# Designing a minibinder against a bacterial PIN domain protein

The target is a PIN domain-containing protein from bacteria. Its binding site is largely helical, with adjoining loops, and mixes hydrophobic side chains with charged ones.

Target sequence: MKHKVYIETSVVSYLTAWRSRDLVIAGNQETTKEWWDRKNEFDIFISQFVLDEAAAGDSGAAHARLDALQGIRELEVVEQVIEIAQELVIQTALPSKARLDALHIAVAALHRMNFLLTWNCTHIANPMQRPMIENVIRGFGYTPPVICTPQELLEALNENYEPDY

Starting binder, 82 residues: SKKEERKKAVEELQKLLKEYRSGGDSPYDLPHMRGRKENEDGEEVPYKESDLSEEKKKLFEENSKKFQKTVELIQKVIDLLQ

Here is the predicted structure of the unmutated complex.
């Protein structure tokens, strides 16, 4: 059985943007492409939240993101997704711009994703926030997805990992 | 109190909805660059305006309709808390 991975918007941004002159960003762009070439080793998902974020900004860049996302299965956004996100915002004291990130965590948790794949280390992949995020999710009766970067998940594949059953 | 918790929840959801409607700048969004695609030789090249087909313009239109449904769902949850 393949692991279920929710792809958060920053992954698509790194996948489709022109190579950055910043060496760290450019390296992450290359890692993203390498993971993307192996994405069929997983069951991959997005949500309407990803599509809305991907559609924003420069029209050429937005078109490239939406094109890359064609055919990927979408998780349904139901009322409980919003309820989980609201509790995440309240309990984790996320910065003002992090409210939207709670939507990604909520939809991935409700649909029982194994991984939430993101480059957003400031908010979503921030280890200082993980314990509280997990407490909120468990409080709703779900198992928290493992929040990781493309680098981390690619490294697990290269080590021939075996998923927990 | 439960009233105070509910009022705080409404306030935070109203802020979330406002942010959702306006869109936001992501530090991982690189808007100075057009997207890129592969050409017939497998080389990565920039997206051009001539690459935008009527089918791809429809993606934006379909997404806009679903966006409004999401906005309505968030508003519904706000209304249920009041």
């Amino acid at each position: 059985m393949k692991h279920k991975v929710y792809i958060e918007t920053s992954v698509v941004s790194y996948l489709t943007a022109w190579r950055s002159r910043d060496l760290v960003i450019a390296g992450n762009q290359e890692t993203t492409k390498e993971w993307w070439d192996r994405k069929n080793e997983f069951d991959i998902f997005i949500s309407q939240f990803v599509l809305d974020e991907a559609a924003a900004g420069d029209s050429g860049a937005a078109h490239a993101r939406l094109d890359a996302l064609q055919g990927i299965r979408e998780l349904e956004v139901v009322e409980q997704v919003i309820e989980i996100a609201q509790e995440l915002v309240i309990q984790t004291a996320l910065p003002s711009k992090a409210r939207l990130d709670a939507l990604h965590i909520a939809v991935a948790a409700l649909h029982r994703m194994n991984f939430l794949l993101t480059w957003n280390c400031t908010h979503i992949a921030n280890p200082m926030q993980r314990p509280m995020i997990e407490n909120v999710i468990r409080g709703f009766g779900y198992t928290p997805p493992v929040i990781c970067t493309p680098q981390e998940l690619l490294e697990a594949l290269n080590e021939n990992y075996e998923p927990d059953y | 109190s439960k009233k105070e918790e509910r009022k705080k929840a409404v306030e935070e959801l109203q802020k979330l909805l406002k942010e959702y409607r306006s869109g936001g700048d992501s530090p991982y969004d690189l808007p100075h660059m057009r997207g890129r695609k592969e050409n017939e030789d497998g080389e990565e090249v920039p997206y051009k305006e001539s690459d935008l087909s009527e089918e791809k313009k429809k993606l934006f239109e379909e997404n806009s309709k679903k966006f409004q449904k999401t906005v309505e769902l968030i508003q519904k949850v706000i209304d249920l808390l009041q």

Every structure and effect described here is computed rather than measured. Each trial makes substitutions in the binder, building on the best design so far, and is judged against that design.

## Trial 1: F60M

Problem: If F60M is made, would you predict a stronger or weaker binder?

Solution: Neither; it is comparable. In the binder's second helix, F60 lies against target A55, A62, H63 and L66. Methionine keeps only target H63, so the ring's wider coverage seems dispensable. F60 stays.

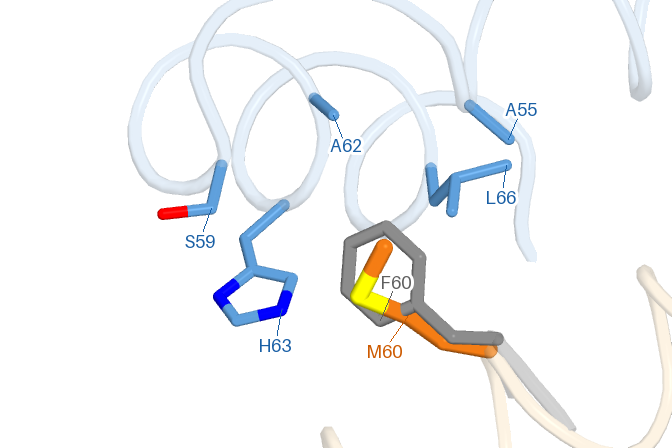
F60M, with the old side chain gray, the new one orange, and target residues including A55, A62, H63 and L66 blue. Each close-up shows one of several predicted models, with close polar atoms joined by dashes; the description keeps to bonds found in a majority of the models.

## Trial 2: R34K, R36K, P46A and F60K

Problem: Would R34K, R36K, P46A and F60K compromise the binder's predicted hold?

Solution: Yes, severely, and they are dropped. The variant cannot be placed reliably on the target. Of the four original residues, only F60 makes substantial contact. A charge beside target A55 and L66 may be costly, though this trial cannot isolate it.

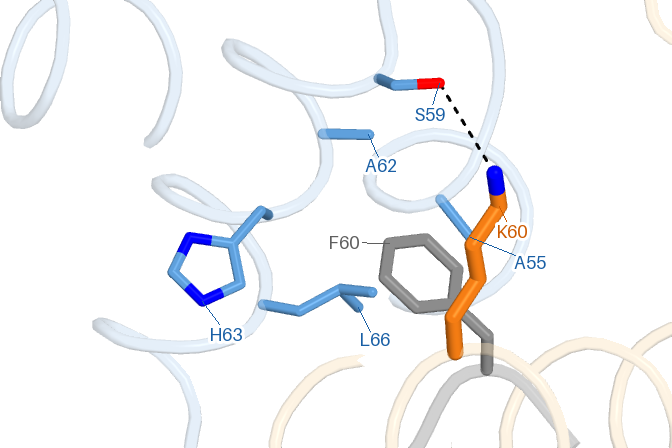
F60K near target A55, A62, H63 and L66.

## Trial 3: R36Y

Problem: In the model, does R36Y tighten or loosen the complex?

Solution: Neither, so R36 stays. This arginine in the binder's first strand grazes target W18. Tyrosine rests against that tryptophan, as aromatic rings often do, without evident benefit.

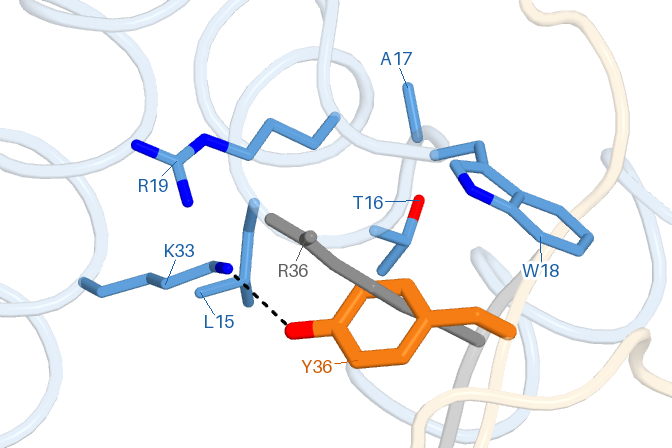
R36Y near target T16, A17 and W18.

## Trial 4: L16E, P46L, L52S and L59K

Problem: Does the variant with L16E, P46L, L52S and L59K gain or lose predicted affinity?

Solution: It loses a great deal and is discarded. No dependable complex emerges. Beforehand, L16 in the binder's first helix meets target R99 and L103, and binder L52 meets target H63. Stripping away these hydrophobic side chains may be responsible, but four substitutions share the suspicion.

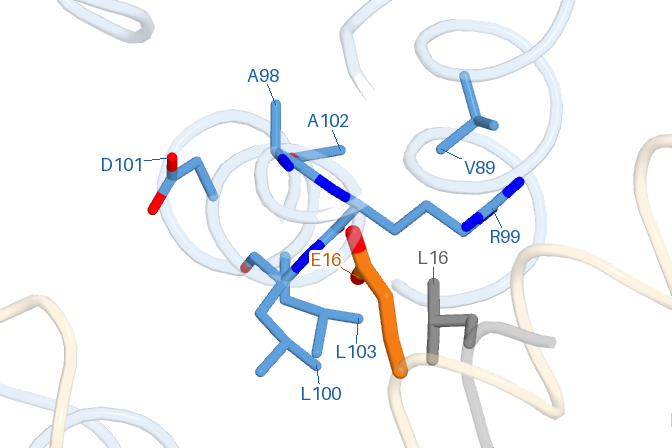
L16E, laid onto the earlier design's pose, near target R99, L100 and L103.

## Trial 5: A9I and Y20I

Problem: What is your verdict on A9I with Y20I: a help, a hindrance, or neither?

Solution: A large predicted hindrance, so neither is kept. In the binder's first helix, A9 touches target Q86, while Y20 sits among target F49, L100 and L103 and hydrogen bonds to target D52. The variant's placement is uncertain. Isoleucine lacks tyrosine's ring and hydroxyl, and might also crowd position 9.

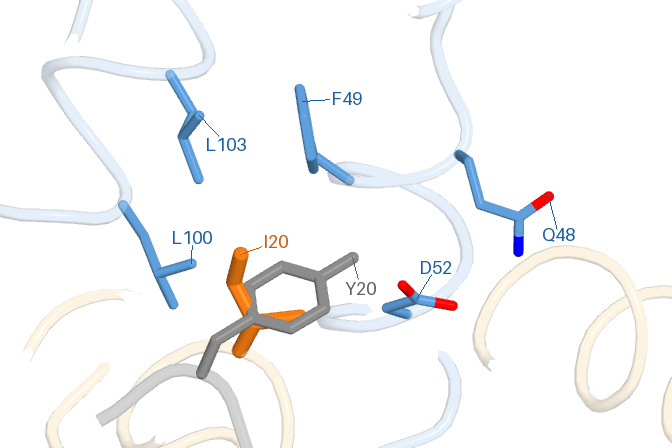
Y20I near target F49, D52, L100 and L103.

## Trial 6: K56M and F67L

Problem: Would you estimate that K56M with F67L improves, impairs or maintains binding?

Solution: The pair is expected to maintain it, and is not adopted. On the binder's second helix, position 56 still meets target H63 and position 67 still meets target D52. Neither contact appears to require the original side chain.

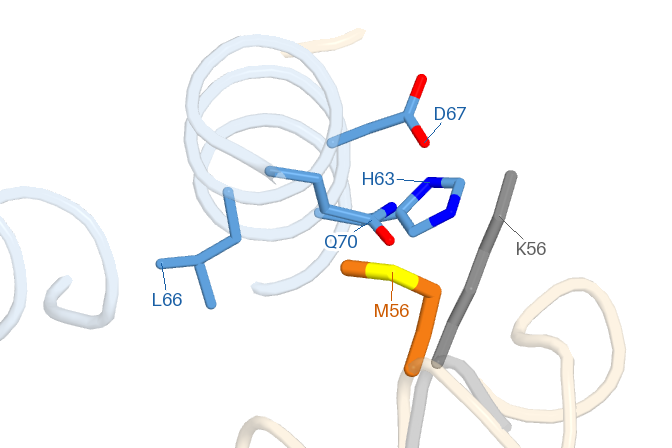
K56M near target H63, L66, D67 and Q70.

## Trial 7: L16Y

Problem: With L16Y, would you call the modelled binder stronger or weaker?

Solution: Far weaker, so L16 stays. Leucine fits against target R99 and L103, whereas tyrosine leaves no convincing bound arrangement. This single substitution suggests a snug site that cannot accommodate a larger, more polar side chain.

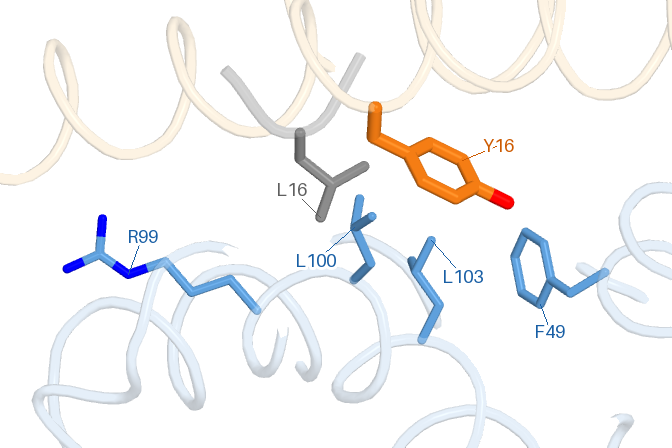
L16Y near target F49, R99, L100 and L103.

## Trial 8: K56F

Problem: Is K56F likely to compromise the hold on the target?

Solution: Unlikely; the predicted hold stays about the same, and K56 remains. Phenylalanine keeps lysine's contact with target H63 and adds target L66. Elsewhere, binder E12 reaches target I90, but binder F60 loses target H63. Gains and losses may cancel.

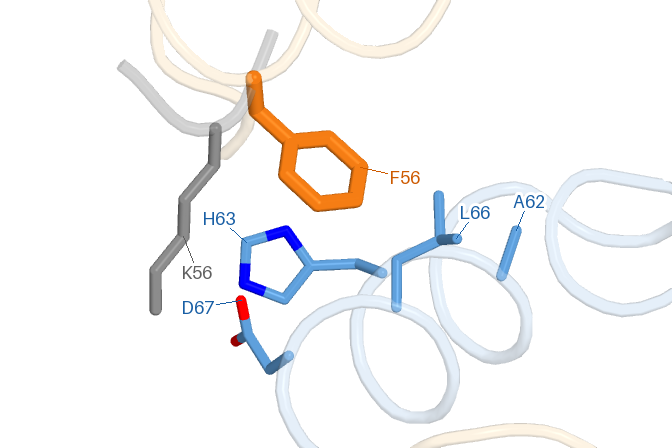
K56F near target H63, L66 and D67.

## Trial 9: E19Q

Problem: Does E19Q tighten or loosen the modelled complex?

Solution: Neither, and E19 is retained. This glutamate in the binder's first helix forms a salt bridge with target R99. Glutamine instead hydrogen bonds to that arginine and the backbone of target S96, still touching target L100. Neutral hydrogen bonds apparently can replace the charge pair.

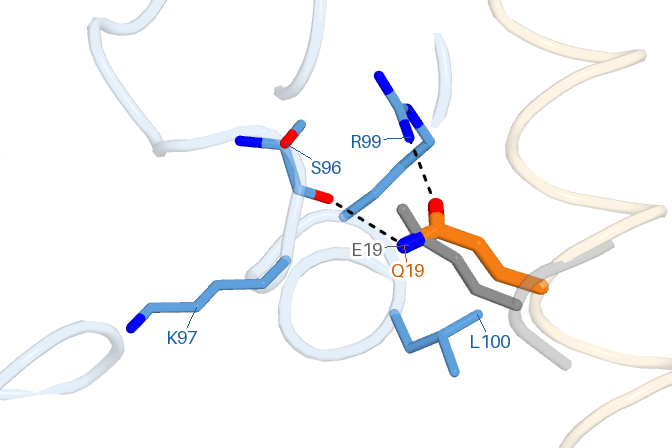
E19Q near target S96, R99 and L100.

## Trial 10: L16Y and F60I

Problem: Do L16Y and F60I together gain or lose affinity?

Solution: Predicted affinity falls sharply, and both are rejected. The original residues touch the target around L103 and L66, respectively; the new contacts cannot be trusted. L16Y alone causes a large loss, so we learn little about F60I.

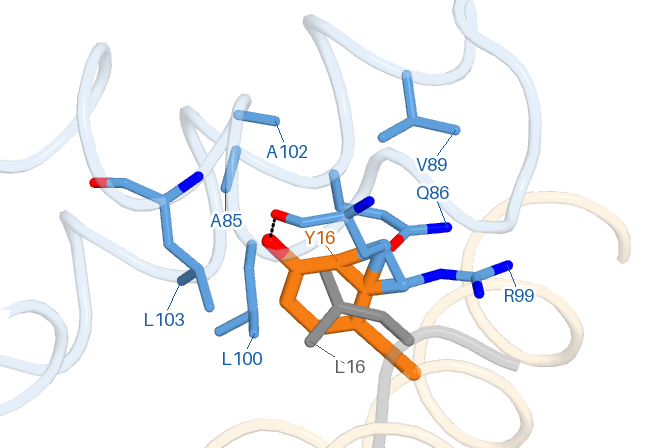
L16Y near target V89, R99, L100 and L103.

## Trial 11: L16K and N63W

Problem: Are L16K and N63W a help, a hindrance, or neither?

Solution: A major hindrance to predicted binding, so both are dropped. The model finds no reliable fit. Lysine would bring positive charge near target R99, while tryptophan would probably disrupt the hydrogen bonds from binder N63 to target Q48 and D52. Either could contribute.

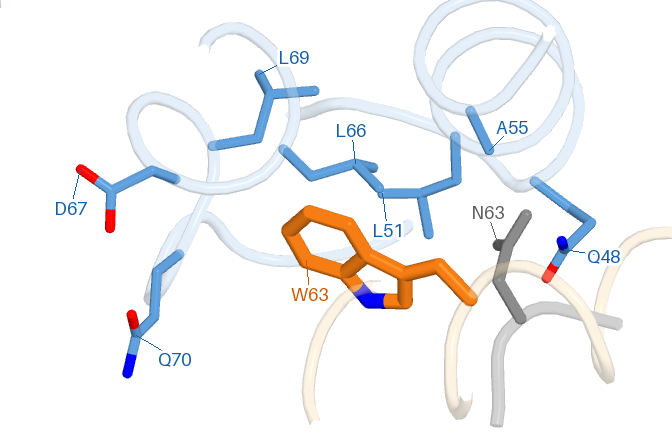
N63W near target Q48, L51 and L66.

## Trial 12: M33D

Problem: Do you expect M33D to improve, impair or maintain binding?

Solution: It is predicted to improve binding, and joins the best design so far. In a binder loop, methionine rests on target A17; aspartate only brushes target W18, D58 and A61. These contacts do not explain the gain.

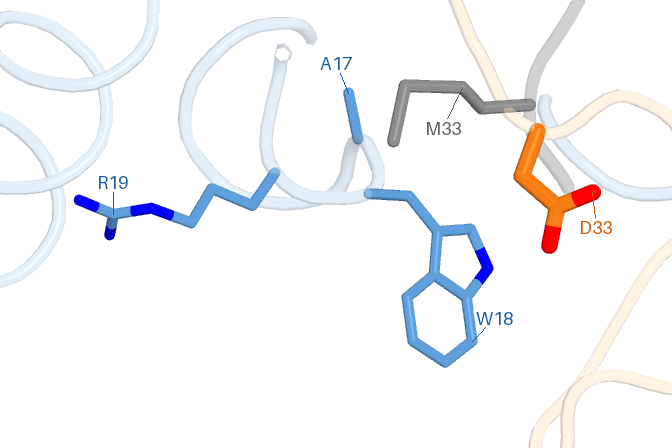
M33D near target A17, W18 and R19.

## Trial 13: P27Q, R34Q, L59F and F60M

Problem: Do P27Q, R34Q, L59F and F60M make a stronger or weaker binder?

Solution: Stronger, by prediction, and all four are carried forward. In the binder's second helix, F59 keeps leucine's contact with target Q70 and adds target L66, while M60 meets target H63 and L66. In the loop, Q27 gives up proline's contacts with target T9 and E53, and Q34 touches the target only lightly. Binder K56 shifts from target H63 to D67. The ring at position 59 may improve hydrophobic packing, but no single substitution can claim the credit.

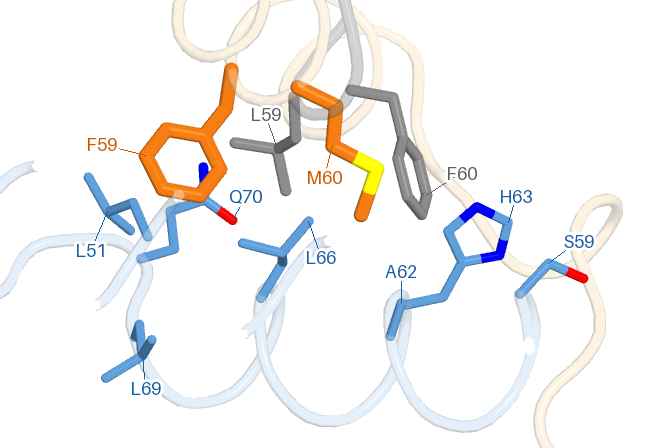
F60M and L59F near target L51, H63, L66 and Q70.

## Trial 14: L30G and R36Y

Problem: Would L30G with R36Y compromise the hold?

Solution: Unlikely; the computed hold is similar, and neither is adopted. Binder R36 now hydrogen bonds to the backbone of target L15 and A17. Tyrosine instead bonds to target T16 and K33 and touches target W18. Glycine surrenders leucine's packing against target Y14 and A17, but binder P31 takes it up, which may compensate.

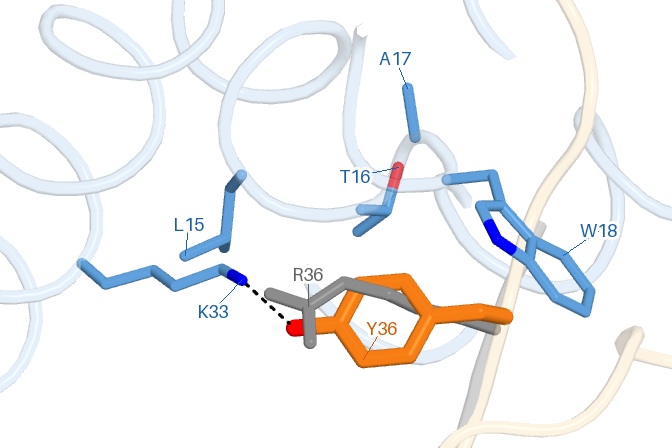
R36Y near target T16, A17, W18 and K33.

## Trial 15: H32D and K56L

Problem: In the model, do H32D and K56L tighten or loosen the complex?

Solution: They tighten it, and both enter the best design so far. H32 in the binder's loop has no steady partner, whereas aspartate forms a salt bridge with target R21. Leucine at 56 trades lysine's salt bridge with target D67 for packing across target L66, D67 and Q70, and binder F59 gains target L51. Both charge pairing and broader packing could help; their shares are unknown.

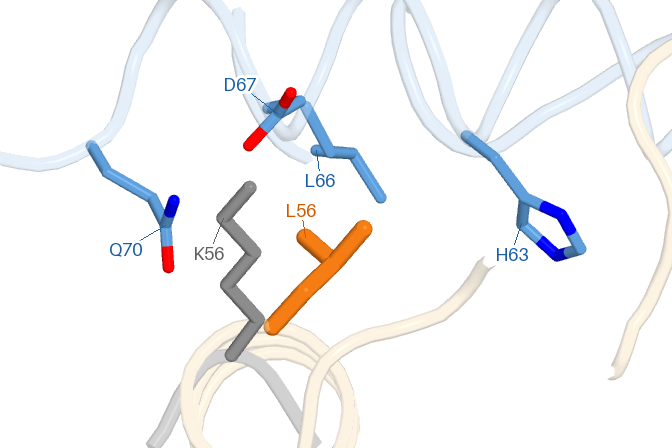
K56L near target L66, D67 and Q70.

## Trial 16: D33W and L73Y

Problem: Does the variant with D33W and L73Y gain or lose affinity?

Solution: It loses predicted affinity and is set aside. Tryptophan exchanges aspartate's contact with target A17 for target S13, while binder Y28 loses its backbone hydrogen bond to that serine and its contact with target E53. In the second helix, Y73 gains a hydrogen bond to the backbone of target E79 but loses target V77. Extra bulk at either position may disturb the fit.

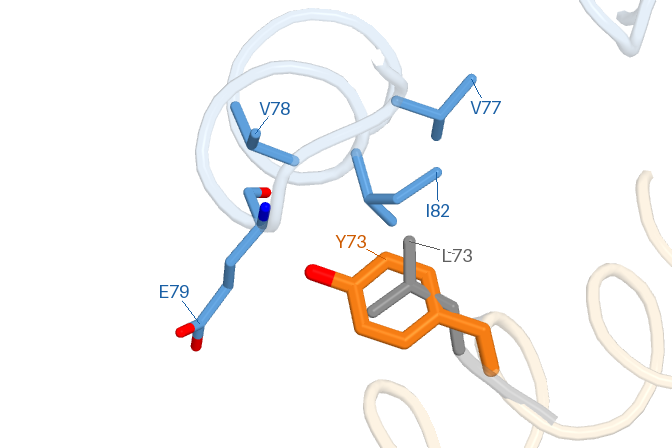
L73Y near target V77, V78, E79 and I82.

## The resulting design

The overall best comes from trial 15 and carries P27Q, H32D, M33D, R34Q, K56L, L59F and F60M. It is predicted to bind far better than the start.

Final sequence: SKKEERKKAVEELQKLLKEYRSGGDSQYDLPDDQGRKENEDGEEVPYKESDLSEELKKFMEENSKKFQKTVELIQKVIDLLQ

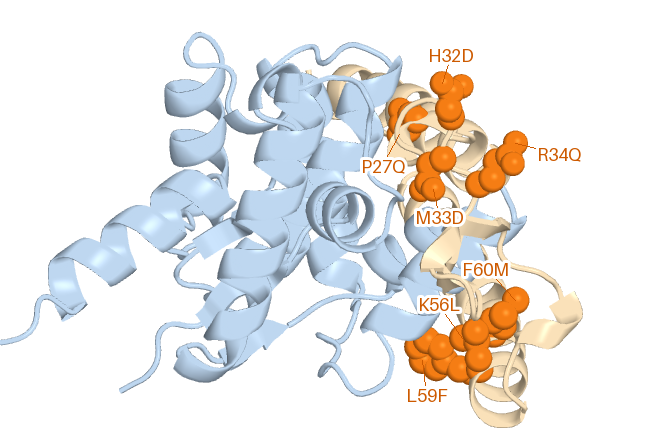
The final complex, with the target pale blue, the binder pale orange, and side chains that differ from the start as orange spheres.

## What does this target want from a binder?

On the binder's first helix, the predictions favor leucine at 16, against target R99, L100 and L103. Every variant replacing it fares far worse, although only tyrosine is tested alone. Y20 also looks worth keeping, with its ring on target F49 and its hydrogen bond to target D52, but it is only changed alongside A9. Position 19 accepts glutamate or glutamine.

On the second helix, the favored combination is hydrophobic: L56, F59 and M60 around target L51, H63 and L66. Binder N63 supplies a hydrogen bond to target Q48, and binder L73 lies against target V77 and I82. In the binder's loop, the predictions favor aspartate at 33 and, together with L56, aspartate at 32 facing target R21.

They argue against bulk at binder position 16. Less certainly, because the substitutions come in groups, they also discourage charge at 16 or 60 and large aromatic side chains at 33, 63 or 73.